Interviewer: The target is the endolysin of Acyrthosiphon pisum secondary endosymbiont phage 1: MHISEKGLVLIKRYEGLRLKAYQCRAGRWTLGYGHTHNLNIGDVITQEQAEAFLREDIAQVTALLNTQIKVPLTQNQYDAICSLVFNIGMTAFTTSTLLKKLNVGDYSGASAEFMKWSKAKVNGKRTPLPGLIKRRQAEKALFESA

The starting design is an 84-residue minibinder: QLRLNMNAEGPNDTKKLRKSFIEVVMQLPDDKLDRVLKRQYKKLGEEKFARLFDLLEESENVDDVLAFLKSFQEALDEVEEEDQ

In silico complex, binder last:
Amino acid sequence: MHISEKGLVLIKRYEGLRLKAYQCRAGRWTLGYGHTHNLNIGDVITQEQAEAFLREDIAQVTALLNTQIKVPLTQNQYDAICSLVFNIGMTAFTTSTLLKKLNVGDYSGASAEFMKWSKAKVNGKRTPLPGLIKRRQAEKALFESA
Amino acid sequence: QLRLNMNAEGPNDTKKLRKSFIEVVMQLPDDKLDRVLKRQYKKLGEEKFARLFDLLEESENVDDVLAFLKSFQEALDEVEEEDQ
């Protein structure tokens, strides 16, 4: 499967666009639409470069989903999971309870797992973040839609 | 003044309670929601907050969900009072 335009819009909405490298709340250097690899302090990119990074990063996510998910998905379910995995990371997804529930056909149980990814480390403590809560809810709602 | 619907009468009431929570959360600006969650965290302490937050989606026990929502509503009321 491939991500749809709806899934791309969802990722862009919640990642935001930064053409100049900045440190995210977790302290990682970030550029474009949430891109974190091969960055230097002070790097500046164009819109076109940000789009290219996004497509490269999404291609890794979709390759993972297409090998790890063993059950049928609707386009909305696929897009929702792409957005989740783009944000939480491929390693976290591979070992997740969400994937385990999904691969036994428990779509309702998998849907409930989205909200568990609403926390990040803030001053060494795992803290629910408003932006993550809202993003996970939007992704969950897309997953549950027909 | 935003208010949670915490009326719980049966086994499916955890779904209704979760829906009420999400409806309120989605109406709050991120900054205000952050203040509410921080206050709720302070009231409950780290361990209890983390447990009840995780149980919000999983628990079939209405009391677990209500415990989270009650402390959230108290925190929300206090934050809104400060903003008058």

How does it sit on the target?

Designer: It uses three helices. On helix 1, I22 rests against target Q137, while V25 and M26 lie against target K134. That lysine also hydrogen-bonds to the backbone of binder L28 and forms a salt bridge with binder D30. On helix 2, D30, L33 and D34 gather around target P130.

On helix 3, F49 and F53 meet target P128, with F53 also reaching target S118, K119 and I133. Binder E57 leans on target M115, and binder D54 and E58 pair with target K119 and K116, respectively. All structures and outcomes here are computed, not measured.

Interviewer: What does M26Y do in helix 1?

Designer: It gives a far poorer predicted binder. Methionine lies along target K134, whereas the tyrosine mutant cannot be placed reliably on the target. The contacts do not reveal why.

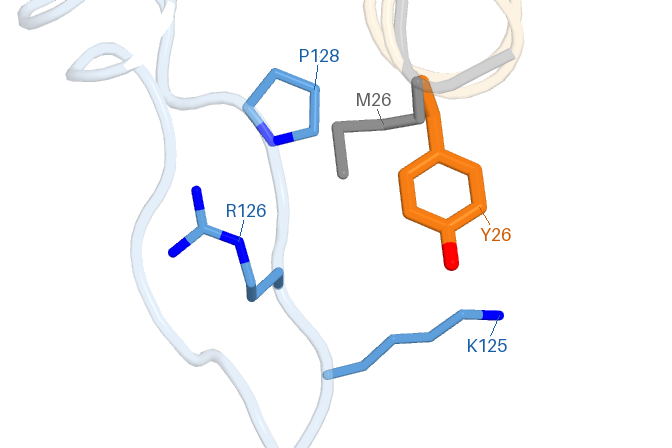
M26Y with target K125, R126 and P128, the old binder laid onto the new pose, shows the old side chain in gray, the new in orange and target residues in blue. These views use one predicted model apiece and draw its polar contacts as dashes; the text counts only contacts that most of the models share.

Interviewer: And F53T, in helix 3?

Designer: This mutant is a far poorer predicted binder too, with no dependable pose. Phenylalanine spans target S118, K119, P128 and I133, and threonine is probably too small to cover that patch.

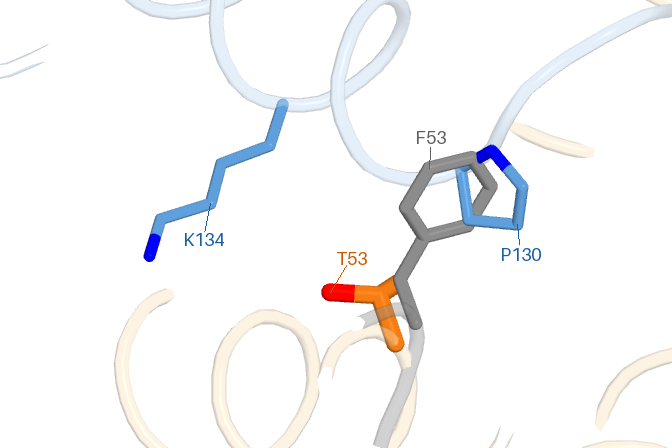
F53T is shown with target P130 and K134, the old binder overlaid on the new pose.

Interviewer: What about I22M, in helix 1?

Designer: That makes a better predicted binder and becomes the running best. Isoleucine meets only target Q137, while methionine also reaches target M115 and I133, although binder F53 loses touch with target S118. The longer, unbranched chain seems to suit those hydrophobic neighbours.

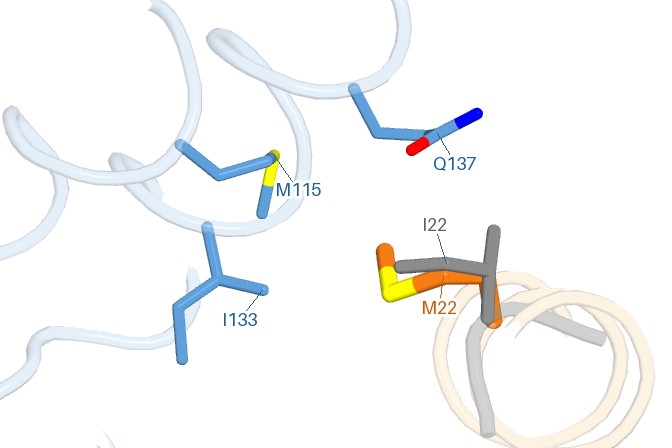
I22M appears beside target M115, I133 and Q137.

Interviewer: How do Y41T and F49L fare together?

Designer: The pair yields a far poorer predicted binder. Beforehand, Y41 on helix 2 grazes target K125 and F49 rests on target P128. Afterwards, the binder's placement is uncertain. Losing a ring against proline could be costly, but neither substitution is tested alone.

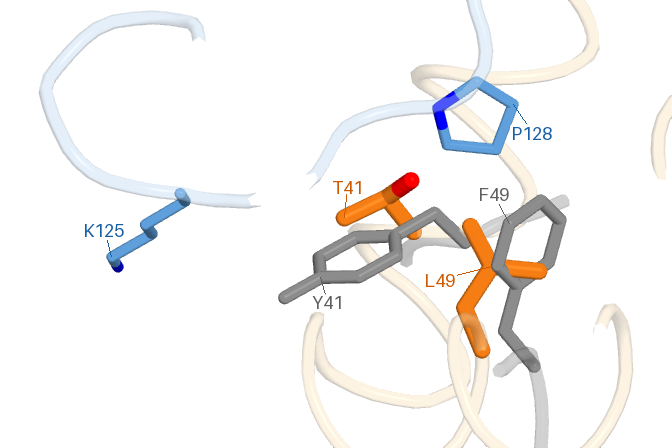
F49L and Y41T are drawn with target K125 and P128.

Interviewer: What comes of combining M22I, Y41E and E57F?

Designer: A far better predicted binder, and all three carry into the running best. E41 turns tyrosine's glancing contact with target K125 into a salt bridge. F57 gives up glutamate's salt bridge to target K140 but stays against target M115, plausibly a good partner for a nonpolar ring. I22 retreats to target Q137 alone, and binder M26 loses its contact there. Since methionine is preferred at 22 in isolation, the gain probably comes from position 41, 57 or both.

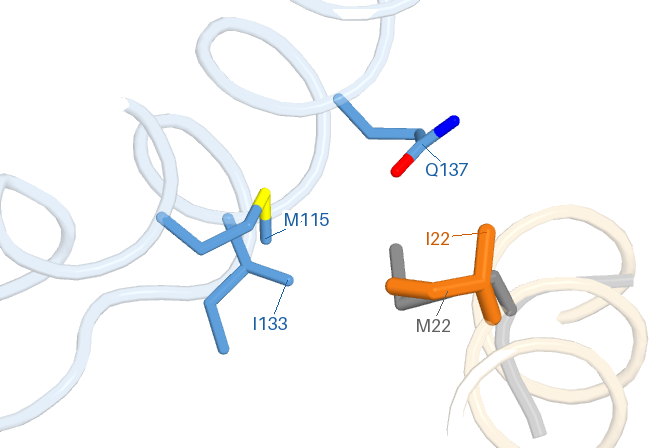
M22I is shown with target M115, I133 and Q137.

Interviewer: From there, what about I22S, D34Y and F57V?

Designer: Predicted binding is about the same, so the running best stays. S22 still meets target Q137, and Y34 still lies on target P130. V57 keeps target M115 and adds K116, while binder L33 gains target K134. Preserved contacts may explain why such different side chains are tolerated.

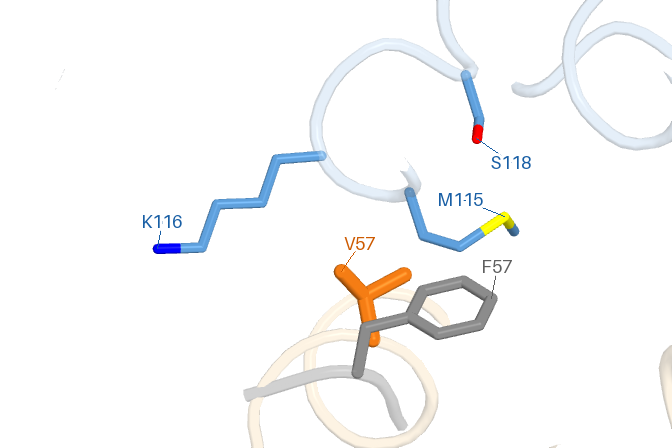
F57V appears with target M115, K116 and S118.

Interviewer: And I22K with E58Q?

Designer: The mutant is neither a better nor a poorer predicted binder, and it is not kept. Lysine takes over isoleucine's contact with target Q137. Q58 stays against target K116 and adds a hydrogen bond to the backbone of target A112, and binder D30 settles against target K134. The added contacts bring no evident benefit.

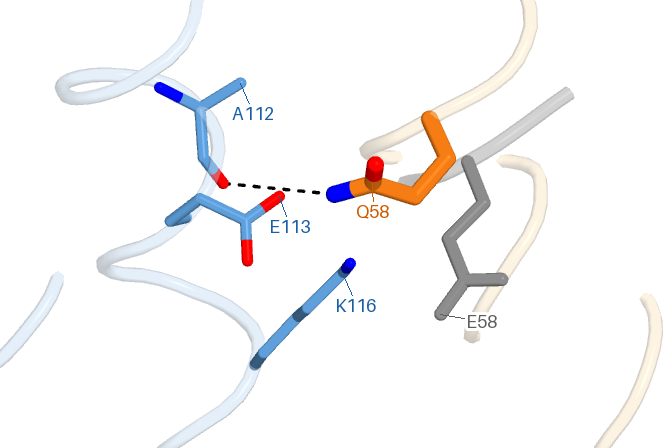
E58Q is drawn beside target A112, E113 and K116.

Interviewer: What happens with F53Y?

Designer: It is a comparable predicted binder, so phenylalanine remains. Both rings cover target K119, P128 and I133. The hydroxyl adds a hydrogen bond to target S118, and binder E58 gains a salt bridge with target K116. Such polar bonds may only repay the cost of displacing water.

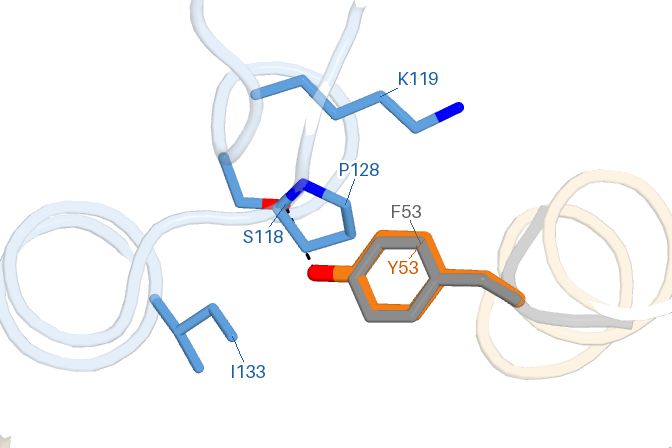
F53Y is shown among target S118, K119, P128 and I133.

Interviewer: How about M26F, D34N and F57Y?

Designer: Together they leave predicted binding essentially level, and none is retained. F26 keeps target K134 and adds Q137, while N34 stays on target P130. Y57 keeps target M115 and hydrogen-bonds to target Q137, but binder E58 leaves target K116. A ring can evidently fit at 26 in this setting, so bulk alone does not explain M26Y.

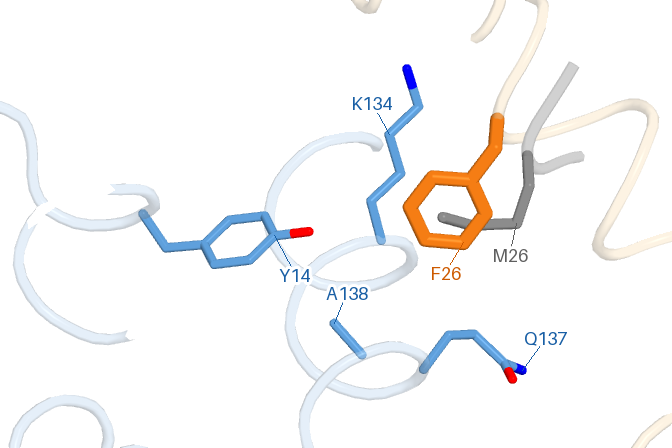
M26F appears with target Y14, K134, Q137 and A138.

Interviewer: What do V25D, P29Y and F57Q do?

Designer: They produce a far poorer predicted binder with no trustworthy pose. In the running best, V25 lies against target K134, loop residue P29 brushes that lysine, and F57 covers target M115. Making nonpolar contacts polar could hurt, as could removing a proline that stiffens the loop, but these effects cannot be separated.

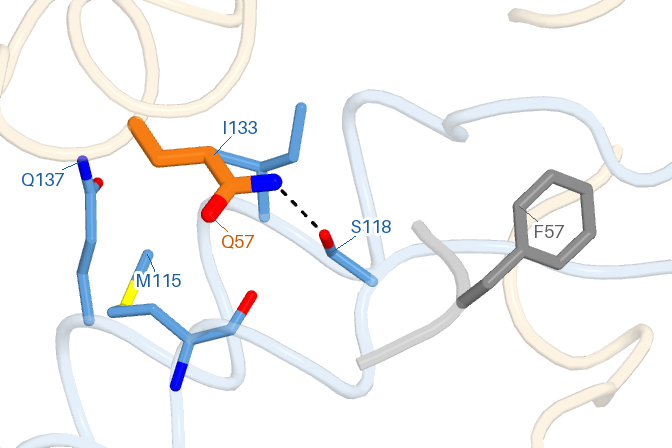
F57Q is shown with target M115, S118, I133 and Q137, the old binder superimposed on the new pose.

Interviewer: And L37Y, D54E and F57V?

Designer: This is a far poorer predicted binder than the running best. L37 on helix 2 only skims target P128 and I133, whereas Y37 presses on target P130 and hydrogen-bonds to its backbone. Binder D30, L33 and D34 all lose that proline, though new contacts form, including a salt bridge from D34 to target R25. E54 preserves the bridge to target K119, and V57 hardly reaches target M115. Since F57V is tolerated in another combination, tyrosine shifting helix 2 is a plausible but unproven cause.

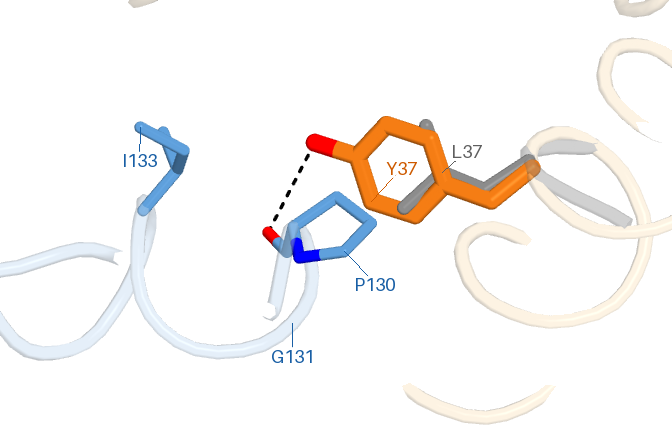
L37Y is drawn with target P130, G131 and I133, the old binder laid onto the new pose.

Interviewer: What about I22M with L37F?

Designer: The result is a slightly better predicted binder, and both join the running best. M22 reaches target I133 as well as Q137, F37 makes fuller contact with I133 than leucine does, and binder D34 gains a salt bridge to target R25. Better hydrophobic cover of target I133 may account for the small gain.

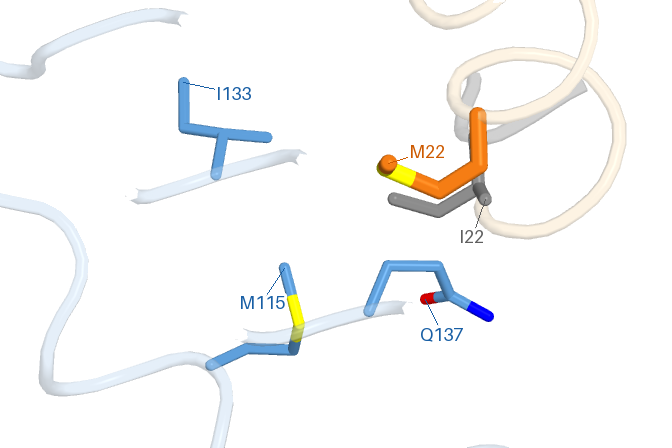
I22M is seen alongside target M115, I133 and Q137.

Interviewer: How does E41W fare?

Designer: It makes a far poorer predicted binder. The salt bridge to target K125 gives way to a faint touch from tryptophan. Binder D34 also loses target R25, although binder M22 gains target M115. This single substitution suggests that negative charge at 41 matters more than size.

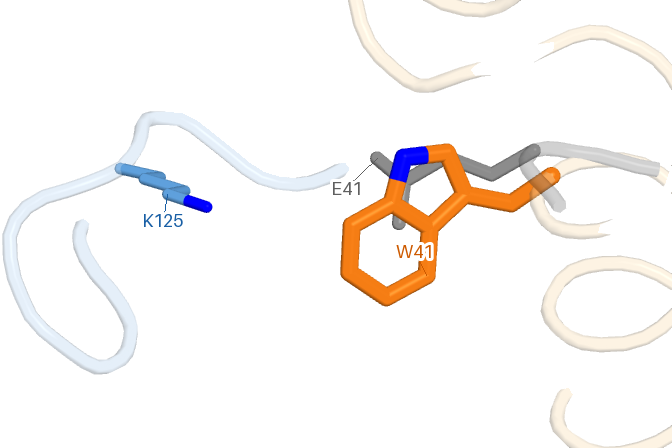
E41W appears beside target K125.

Interviewer: And K15N with K32L?

Designer: Predicted binding hardly moves, so both lysines stay. Neither position, on helices 1 and 2 respectively, holds a steady target contact before or after. Elsewhere, binder M22 and D30 gain contact with target M115 and K134, and binder D34 loses its bridge to target R25.

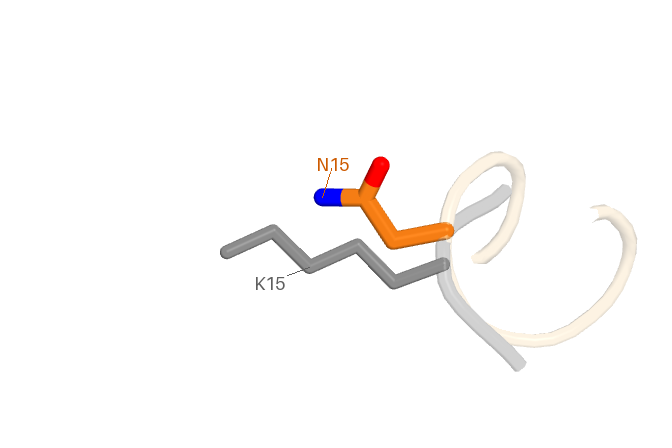
K15N is shown with no target residue close enough to draw.

Interviewer: What happens with V25W, M26E and D54Q?

Designer: The mutant is a far poorer predicted binder, and its position on the target is unclear. Beforehand, binder V25 and M26 lie against target K134, and binder D54 forms a salt bridge with target K119. Crowding at 25, lost nonpolar surface at 26 or lost charge at 54 could each contribute.

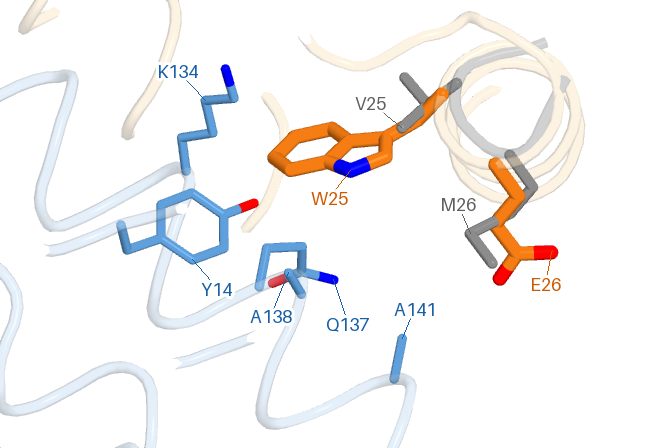
V25W and M26E are shown with target Y14, K134, Q137, A138 and A141, the old binder overlaid on the new pose.

Interviewer: What does N7T do?

Designer: It gives a similar predicted binder and is not adopted. This loop position has no lasting contact with the target as either residue. Binder M22 picks up target M115 and binder E46 stops resting on target K125, with no clear link to the substitution.

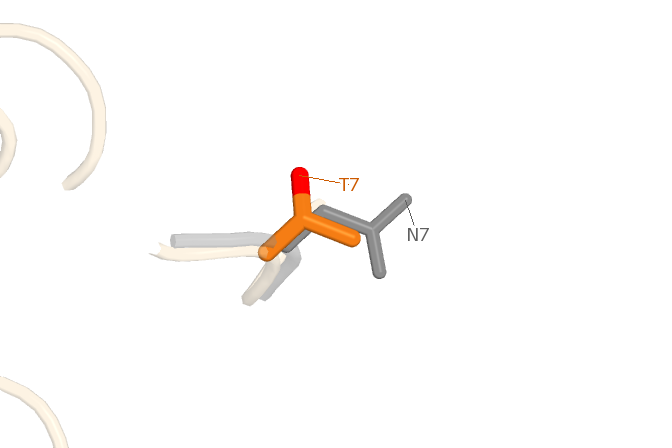
N7T appears with no target residue near enough to show.

Interviewer: And F53W?

Designer: It is an equivalent predicted binder, so the running best keeps phenylalanine. Tryptophan covers the same target K119, P128 and I133. Binder M22 and M26 gain target M115 and Q137, respectively, while binder V25 loses target K134. This patch seems to accept aromatic rings of different sizes.

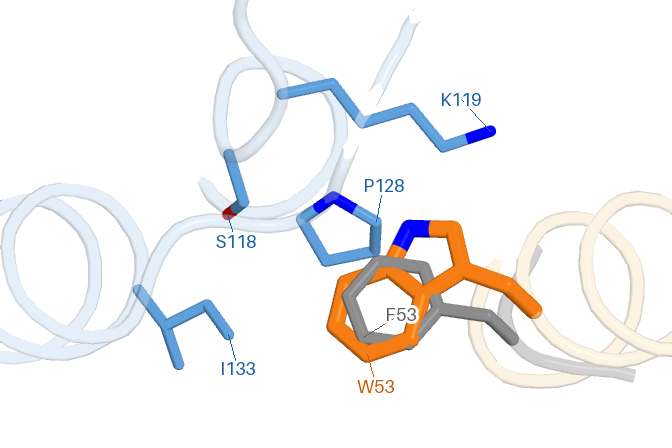
F53W is drawn among target S118, K119, P128 and I133.

Interviewer: Which design is best overall?

Designer: The one carrying I22M, L37F, Y41E and E57F, a far better predicted binder than the start: QLRLNMNAEGPNDTKKLRKSFMEVVMQLPDDKLDRVFKRQEKKLGEEKFARLFDLLFESENVDDVLAFLKSFQEALDEVEEEDQ

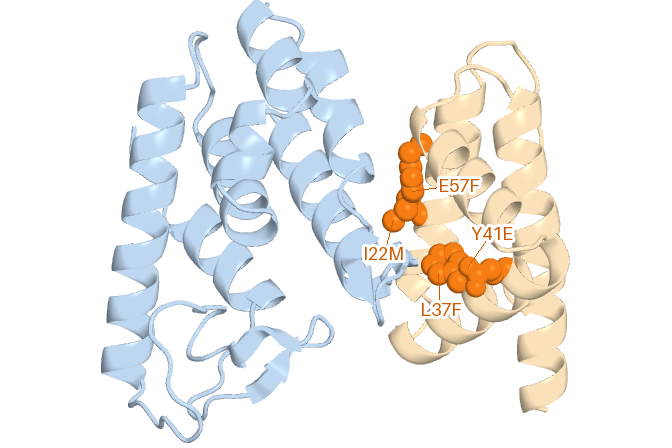
The whole final complex shows the target in pale blue, the binder in pale orange and side chains that differ from the start as orange spheres.

Interviewer: What does this target want from a binder?

Designer: The predictions favor a nonpolar centre bordered by acids facing the target's lysines. The clearest preferences are an aromatic ring at binder position 53, over target P128 and I133, and glutamate at 41, opposite target K125. Methionine at 22 helps more modestly. Phenylalanines at 37 and 57, against target I133 and M115, are supported only in combinations. The best design also keeps V25 and M26 against target K134, F49 on target P128 and D54 paired with target K119.

The predictions disfavor threonine at 53, tyrosine at 26 and tryptophan at 41. Less certainly, they argue against charge or bulk at 25, and against pulling helix 2 off target P130.